A minibinder against a Tat pathway signal sequence domain protein

The starting design was a 75-residue minibinder that lay with a long loop against the strands of its target, a Tat pathway signal sequence domain protein from Hyphomicrobiaceae, possibly a single domain of it.

Target sequence: MLLLGLGTAVAEEGNIAIELNKLEAHDKDCRAYFVIDNKNDNSYETLKLDIVLFRPDGVIGQRFAVELAPLKAKKRTVKLFDVAGTACDEVGSFLINEVLECKADSGEVSDCLQDISVSSRTDNQLTK

Starting binder sequence: MKRYPIDELGRYYLEREEEGRLLLRDREGKVLAAFPPYDPDDPDDDGAHAAREYPLSDEDFEAAKKLVRELYAQQ

Here is the predicted structure of the unmutated complex.
């Protein structure tokens, strides 16, 4: 008896695509640009994320919350945030550690992390 | 340089950077949030967006954002 074909492709692409688009030096800080493509029919009033910044050596460097909303339905939005006290060459990667709050125009959404996909156009990873 | 405490407890204050950002600092001067200059013509600019550094609580951050909006409205 040969058992084959248990390959479940895990390529579930989330409908909230978050791209780390650019890191830009700003004074002594690192300005991070995120492009958020909301492919859902819902708009989001709140999408609050808990972010962990890892240094290039993999040690936790900083932790902060960001608000990505408002996000209009079926629309890309650019958000930028300054990472205070960290130069861009001190950034290793970002982790979306947790969704702190997610509220769509239809009400609270309990599993937004599962609907998020991440990518990066930089040498720095964005993961979840 | 003018400092704007966010409340009566004096744990955090806003300070205007020469380049126009409003910086939220603790008593040791550590920056816990950096608010870019407000652009009222940008539909995505809600007047007070920044990353919130821990241990700044969500409640204290909301108080800071309220003051940021008031300070920008005075321009």
């Amino acid at each position: 008896m040969l058992l084959l074909g248990l390959g479940t492709a895990v390529a579930e692409e989330g409908n909230i695509a978050i791209e780390l688009n650019k890191l830009e030096a700003h004074d002594k800080d690192c300005r991070a640009y995120f492009v958020i493509d909301n492919k859902n029919d819902n708009s989001y009033e709140t999408l609050k994320l808990d972010i962990v910044l890892f240094r290039p050596d993999g040690v936790i460097g900083q932790r902060f919350a960001v608000e990505l909303a408002p996000l209009k339905a079926k629309k890309r939005t650019v958000k930028l945030f300054d990472v205070a006290g960290t130069a861009c060459d001190e950034v290793g990667s970002f982790l979306i550690n947790e969704v702190l709050e997610c509220k769509a125009d239809s009400g609270e959404v309990s599993d937004c992390l599962q609907d998020i996909s991440v990518s990066s156009r930089t040498d720095n990873q964005l993961t979840k | 340089m003018k400092r704007y405490p966010i409340d009566e407890l004096g744990r955090y204050y806003l300070e205007r950077e020469e380049e126009g950002r409003l910086l939220l600092r603790d008593r040791e001067g550590k920056v816990l949030a950096a608010f870019p200059p407000y652009d009222p013509d940008d539909p995505d600019d809600d007047g007070a967006h920044a990353a919130r550094e821990y241990p700044l609580s969500d409640e204290d951050f909301e108080a800071a954002k309220k003051l940021v909006r008031e300070l920008y409205a005075q321009q």

In that loop, the binder's A51, R52, E53 and Y54 ran alongside target residues Q62 to A65. To either side, binder R21 formed salt bridges with target D29 and D82, and binder D58 formed one with target K48. Every structure and outcome described here was computed, and none was checked by experiment. Each step altered the best design so far, called the parent.

The first step combined R21L/A34S/E53K. R21, on the binder's second strand, had rested on target H26 besides making its salt bridges, A34 on the third strand had grazed D82, and E53 had hydrogen-bonded to Q62. The variant was predicted to bind far worse, and no reliable pose emerged. Losing the arginine's charge pairing was a plausible cause, but the three changes could not be separated.

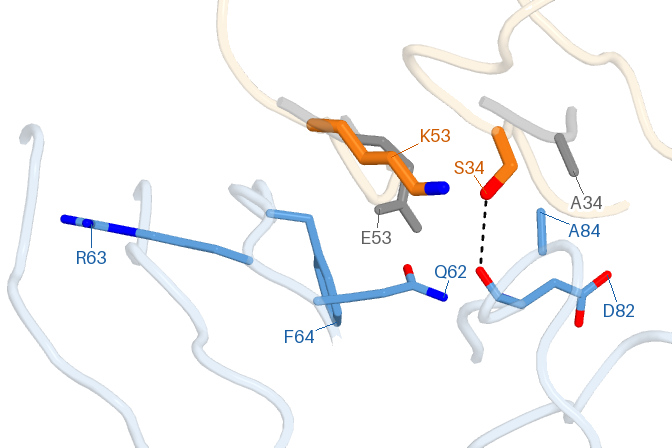
E53K and A34S near target Q62, F64 and D82, with old side chains in gray, new ones in orange and target residues in blue. Dashes in these pictures mark polar contacts in a single prediction; the text follows the consensus of the predictions, so the two can differ.

R52E reversed the charge of a loop residue that lay against target A65 and shared a backbone hydrogen bond with it. Predicted affinity was much lower, with no dependable placement of the binder. Glutamate could in principle have made the same backbone bond, so the side chain apparently mattered too.

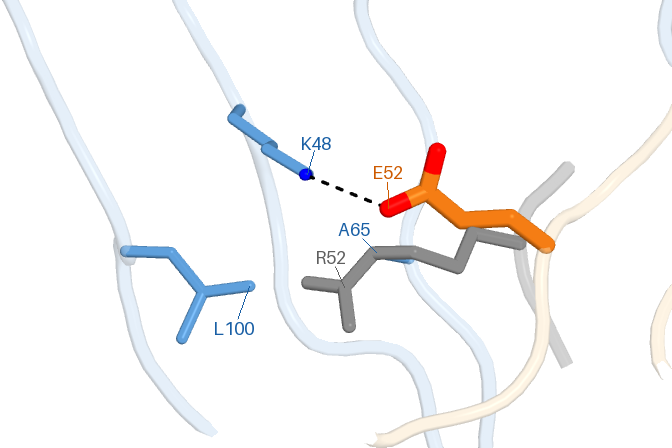
R52E with target K48, A65 and L100.

A50V/R52E/Y54L paired that reversal with two more loop changes. Binder A50 had lightly touched target A65 and F81, while Y54 had hydrogen-bonded to target D50 and packed against D50, R63 and F64. The set was expected to hurt badly, and its pose was uncertain. Since R52E had done as much alone, little could be learned about the other two.

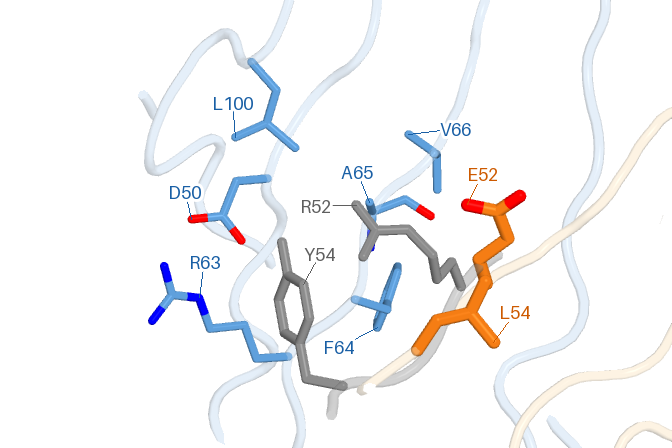
Y54L and R52E, overlaid on the parent's pose, with target D50 and R63 to V66.

P36Y put an aromatic residue in place of a loop proline that just reached target L80. By the score it was far inferior, and no convincing complex formed. That faint contact did not explain the loss, though the proline may have held the loop in shape.

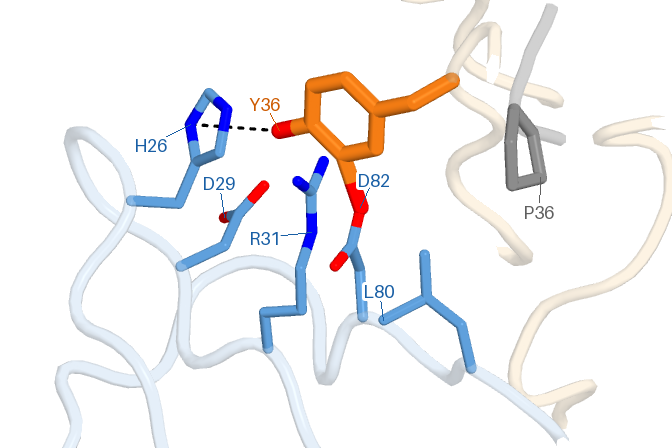
P36Y with target R31, L80 and D82.

R21E changed only the arginine that sat on target H26 and paired with D29 and D82. It was expected to reduce affinity sharply, and the binder found no settled position. A carboxylate facing those aspartates would presumably have turned attraction into repulsion.

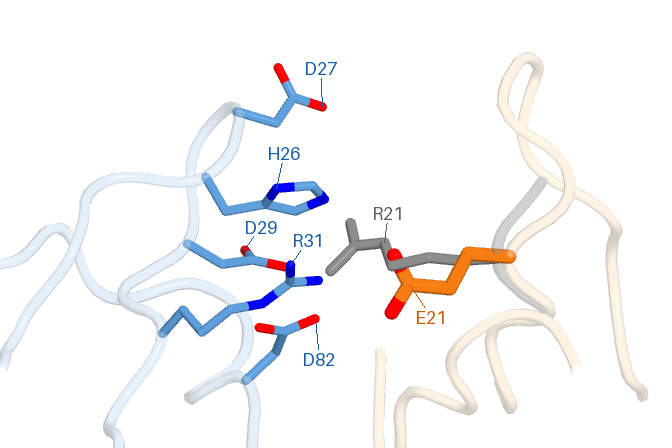
R21E, overlaid on the parent's pose, with target H26, D29 and D82.

Y54Q replaced the tyrosine lying against target D50, R63 and F64 with a flexible amide. The variant was predicted to bind much worse and could not be placed with confidence. Glutamine could still offer hydrogen bonds, which suggested that the broad ring was what had been missed.

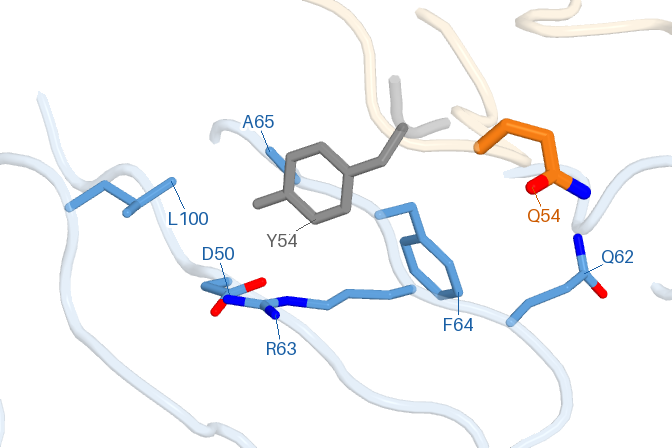
Y54Q, overlaid on the parent's pose, with target D50, R63 and F64.

V31F enlarged a binder loop residue that packed against target A84. Predicted affinity fell steeply, and no trustworthy pose remained. A rigid, bulky ring may not have fitted beside this target loop.

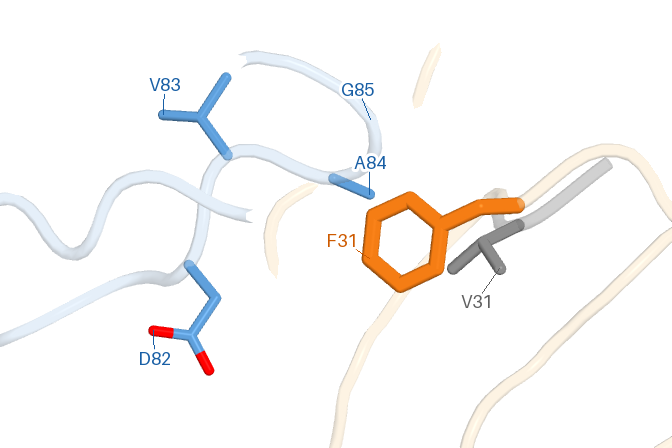
V31F, overlaid on the parent's pose, with target D82 to G85.

L32W altered the neighboring residue, on the binder's third strand, which had no persistent contact with the target. The change was expected to enhance affinity, and the variant became the parent. Tryptophan made no lasting contact either, but the interface shifted. Binder E19 moved away from the like charge of target D27 and hydrogen-bonded to H26, and E53 packed against Q62. Meanwhile binder R21 came near the like charge of target R31, and Y54 lost its hydrogen bond to target D50. The benefit was probably indirect, arising from the binder's own packing.

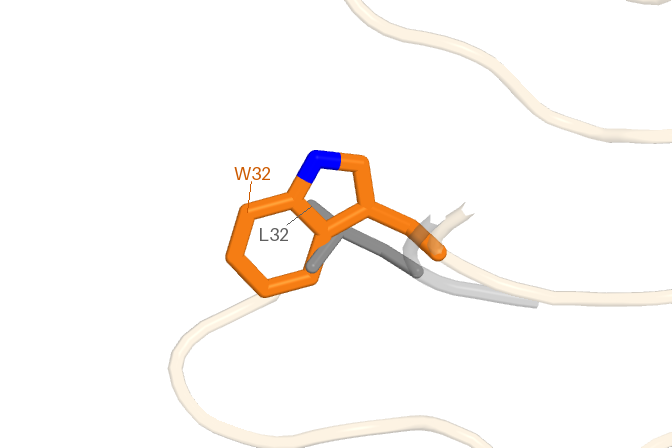
L32W, with no target residue near enough to be drawn.

E53S shortened the glutamate that now hydrogen-bonded to target Q62 and packed against Q62 and F64. The result was inferior by the score. Serine only brushed Q62, R63 and F64, and the return of the bond between binder Y54 and target D50 did not compensate. The position seemed to need enough length to cover the target's surface.

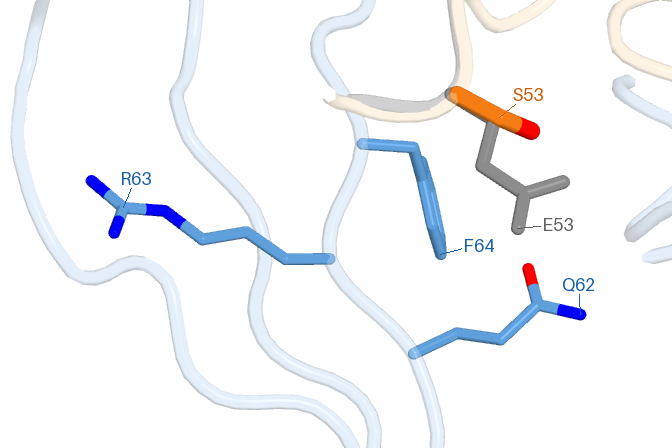
E53S with target Q62, R63 and F64.

R52M exchanged the arginine lying on target A65 for a long, nonpolar side chain. It was expected to hurt severely and gave no reliable pose. Length alone was evidently insufficient. Perhaps the position needed a side chain able to donate hydrogen bonds, which both methionine and glutamate lacked.

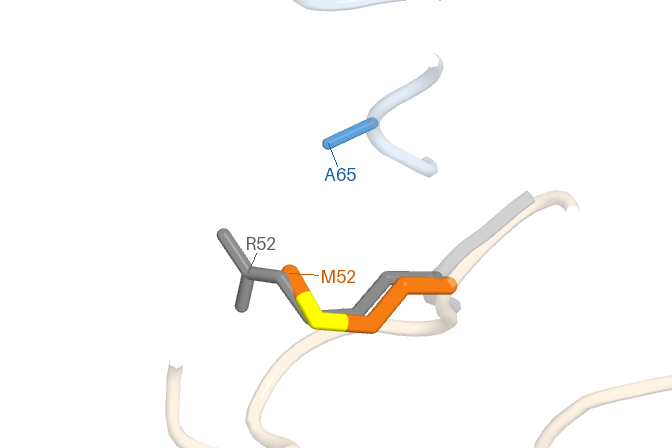
R52M with target A65.

Y54F removed the hydroxyl from the tyrosine, which in this parent packed against target R63, F64 and A65 and made a backbone hydrogen bond with R63. The variant was predicted to bind better and was carried forward. Phenylalanine kept those contacts and also packed against target D50. With its bond to D50 already gone, the hydroxyl may have been a polar group shielded from water for no return.

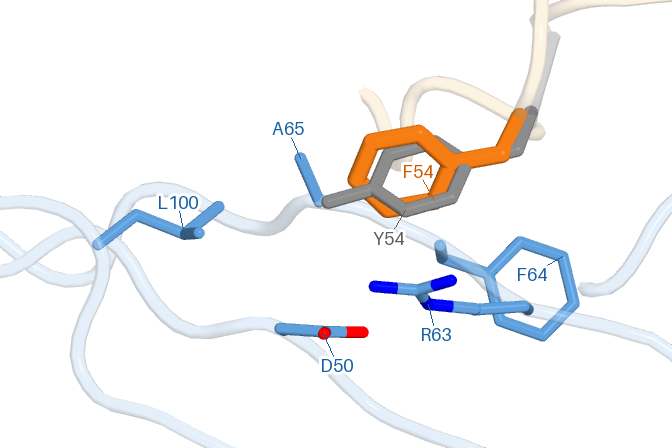
Y54F with target D50, R63, F64 and A65.

H49A trimmed a binder loop histidine that made only glancing contact with target L80. Predicted affinity was far lower. Alanine grazed L80 and F81, while binder D44 lost its salt bridge with target K75, its packing against T77 and its backbone hydrogen bond to K79. These losses at a distance suggested that the histidine had helped organize the loop.

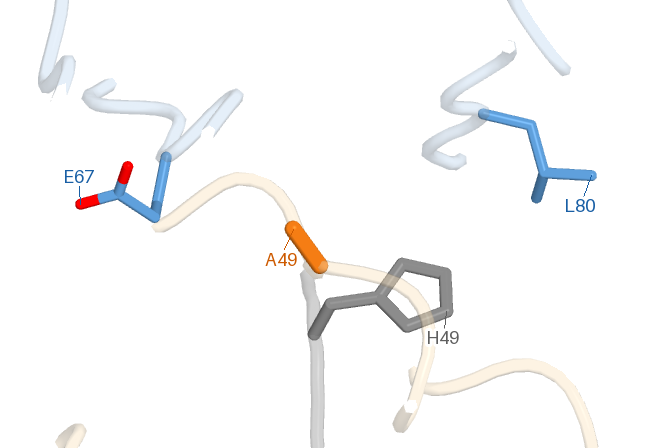
H49A with target E67 and L80.

G47W placed the largest side chain at a loop glycine that had no regular contact with the target. This was expected to reduce affinity greatly, and no credible pose was found. Contacts offered no explanation, but glycine allows backbone turns that other residues resist, and the loop may have depended on one.

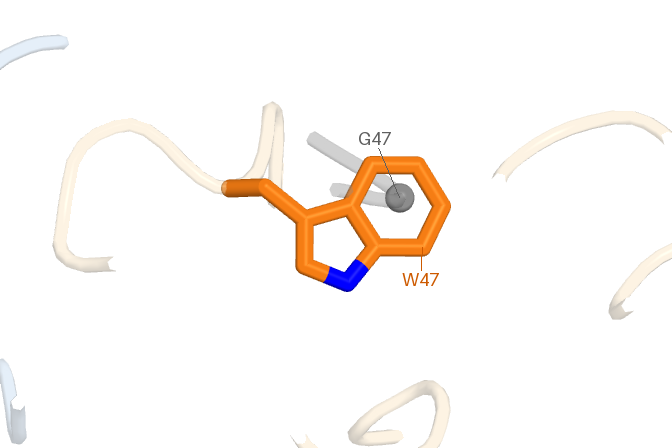
G47W, overlaid on the parent's pose, with no target residue near enough to be drawn.

The next step was V31E/R52Q/E53M. Binder V31 had packed against target A84, R52 had lain on A65 with its backbone hydrogen bond, and E53 had hydrogen-bonded to Q62. Together the changes were expected to help, and all three passed into the new parent. M53 spread across target Q62, F64, V83 and A84, while Q52 kept the backbone bond and added a hydrogen bond to K48. E31 stayed on A84, though near the like charge of target D29. Binder D44 gave up K75, T77 and K79 to pack against P70 and form a salt bridge with K72. Wider nonpolar coverage and a neutral partner for the lysine were both plausible gains, but no single change could be credited.

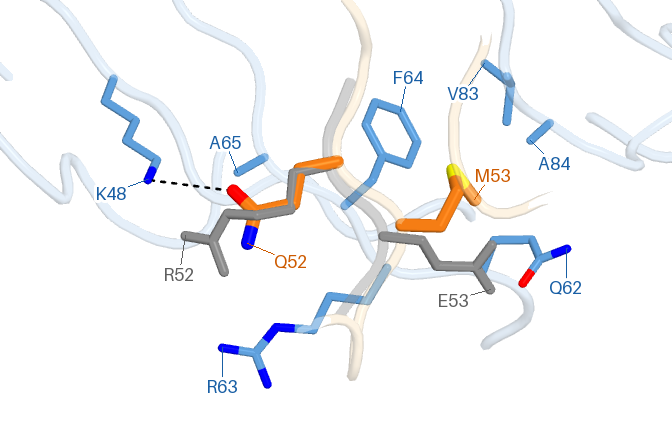
E53M and R52Q with target K48, Q62, F64, A65, V83 and A84.

G47W/H49A/A50V altered three residues of the binder's long loop. G47 and H49 had no sustained target contact in this parent, and A50 just touched A65 and F81. The variant was far inferior by the score and lacked a clear pose. The first two changes had each been costly alone, and probably disturbed the loop again.

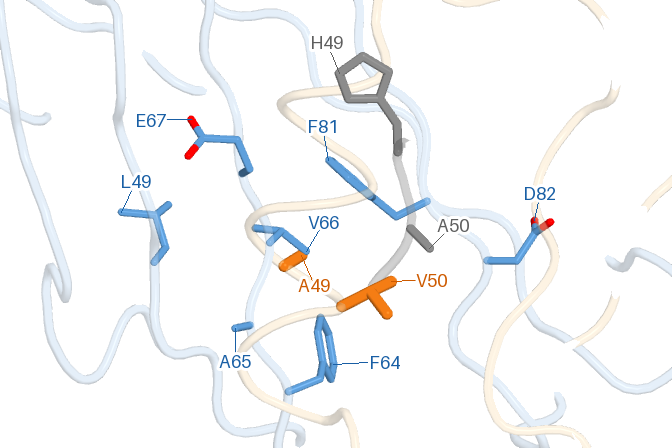
H49A and A50V, overlaid on the parent's pose, with target F64 to E67 and F81.

A50V was then tried alone, at the alanine lightly touching target A65 and F81. It was predicted to bind far worse. Valine made the same faint contacts, and binder D44 no longer packed against target P70. So small a difference hardly accounted for the drop, although a branched side chain may have strained the loop.

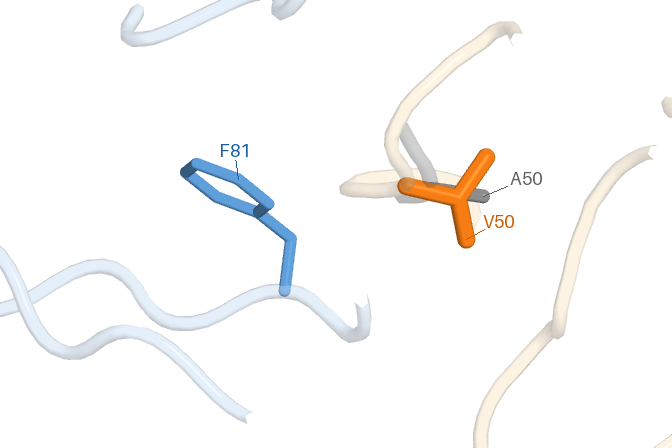
A50V with target F81.

E17D/W32L/M53S shortened three binder side chains. E17, on the first strand, had sat near the like charge of target D27, W32 had grazed A84, and M53 had covered Q62, F64, V83 and A84. Predicted affinity was lower. D17 withdrew from the target and L32 still grazed A84, but S53 only skimmed the methionine's patch. Binder F54 lost its packing against F64 and A65, and D44 lost its salt bridge with K72. Earlier single changes had favored tryptophan at 32 and disfavored serine at 53, so both probably contributed.

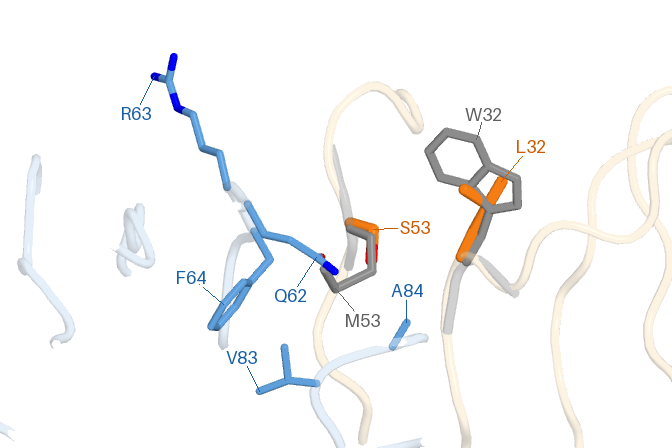
M53S and W32L with target Q62, F64, V83 and A84.

A51V enlarged the loop alanine that packed against target F64. The change was expected to hurt greatly, and the complex could not be modelled with confidence. The alanine probably occupied a close-fitting space with no room for extra methyl groups.

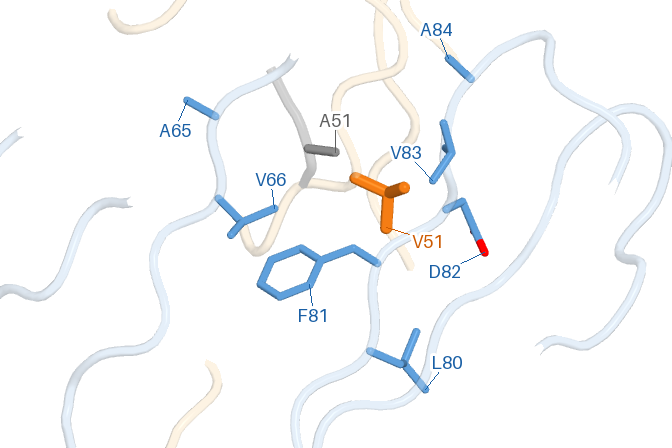
A51V, overlaid on the parent's pose, with target A65, V66, F81 and V83.

E31L/M53S/F54R changed the binder glutamate on target A84 near D29, the methionine spanning Q62, F64, V83 and A84, and the phenylalanine on R63, F64 and A65. The variant was predicted to bind much worse. L31 kept the A84 contact without the repulsion, and Q52 packed against A65, but S53 made only slight contact and D44 left P70. R54 kept its backbone bond and gained a salt bridge with target D50, yet sat close to the positive R63. The new charge pair apparently could not offset that repulsion and the loss of the ring and the methionine, although their shares were unresolved.

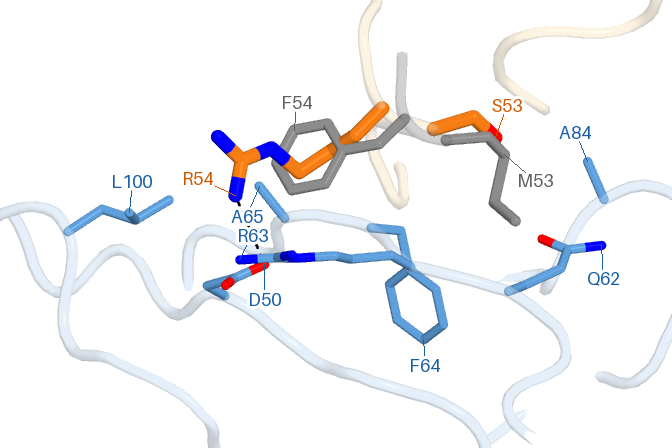
F54R and M53S with target D50, Q62, R63, F64 and A84.

The best design overall carried V31E/L32W/R52Q/E53M/Y54F. Its interface was modelled with confidence, and its predicted affinity was far higher than that of the starting design.

Final binder sequence: MKRYPIDELGRYYLEREEEGRLLLRDREGKEWAAFPPYDPDDPDDDGAHAAQMFPLSDEDFEAAKKLVRELYAQQ

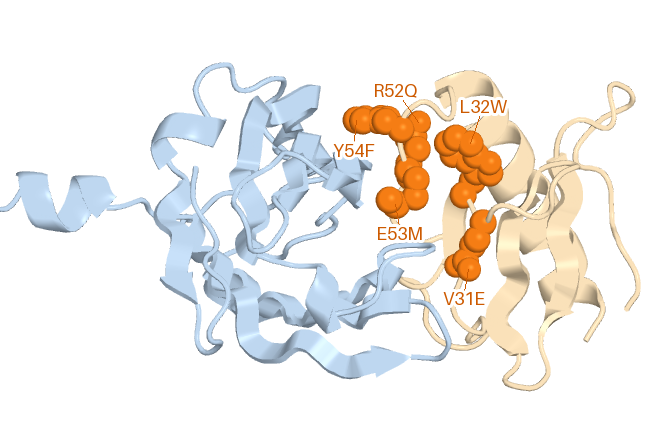
The final complex, with the target in pale blue, the binder in pale orange and side chains that differ from the start as orange spheres.

For this target, the predictions favored a binder loop that paired its backbone with target R63 and A65 and covered the surface around F64. That meant a small alanine at binder position 51, a long side chain at 53 and an aromatic ring at 54, with phenylalanine preferred to tyrosine. Methionine at 53 and a glutamine at 52 reaching target K48 belonged to the best combination, though neither was tested alone. Beside this core, the predictions favored arginine at 21 facing target D29 and D82, and tryptophan at 32 as likely indirect support. Binder D44 and D58 paired with target lysines but were never varied.

The predictions disfavored an acid at binder position 21, glutamate or methionine at 52, serine at 53, loss of the ring at 54, and added bulk in the form of phenylalanine at 31 or valine at 50 or 51. They also favored leaving binder P36, G47 and H49 alone, since these residues hardly touched the target but probably shaped the loop that did.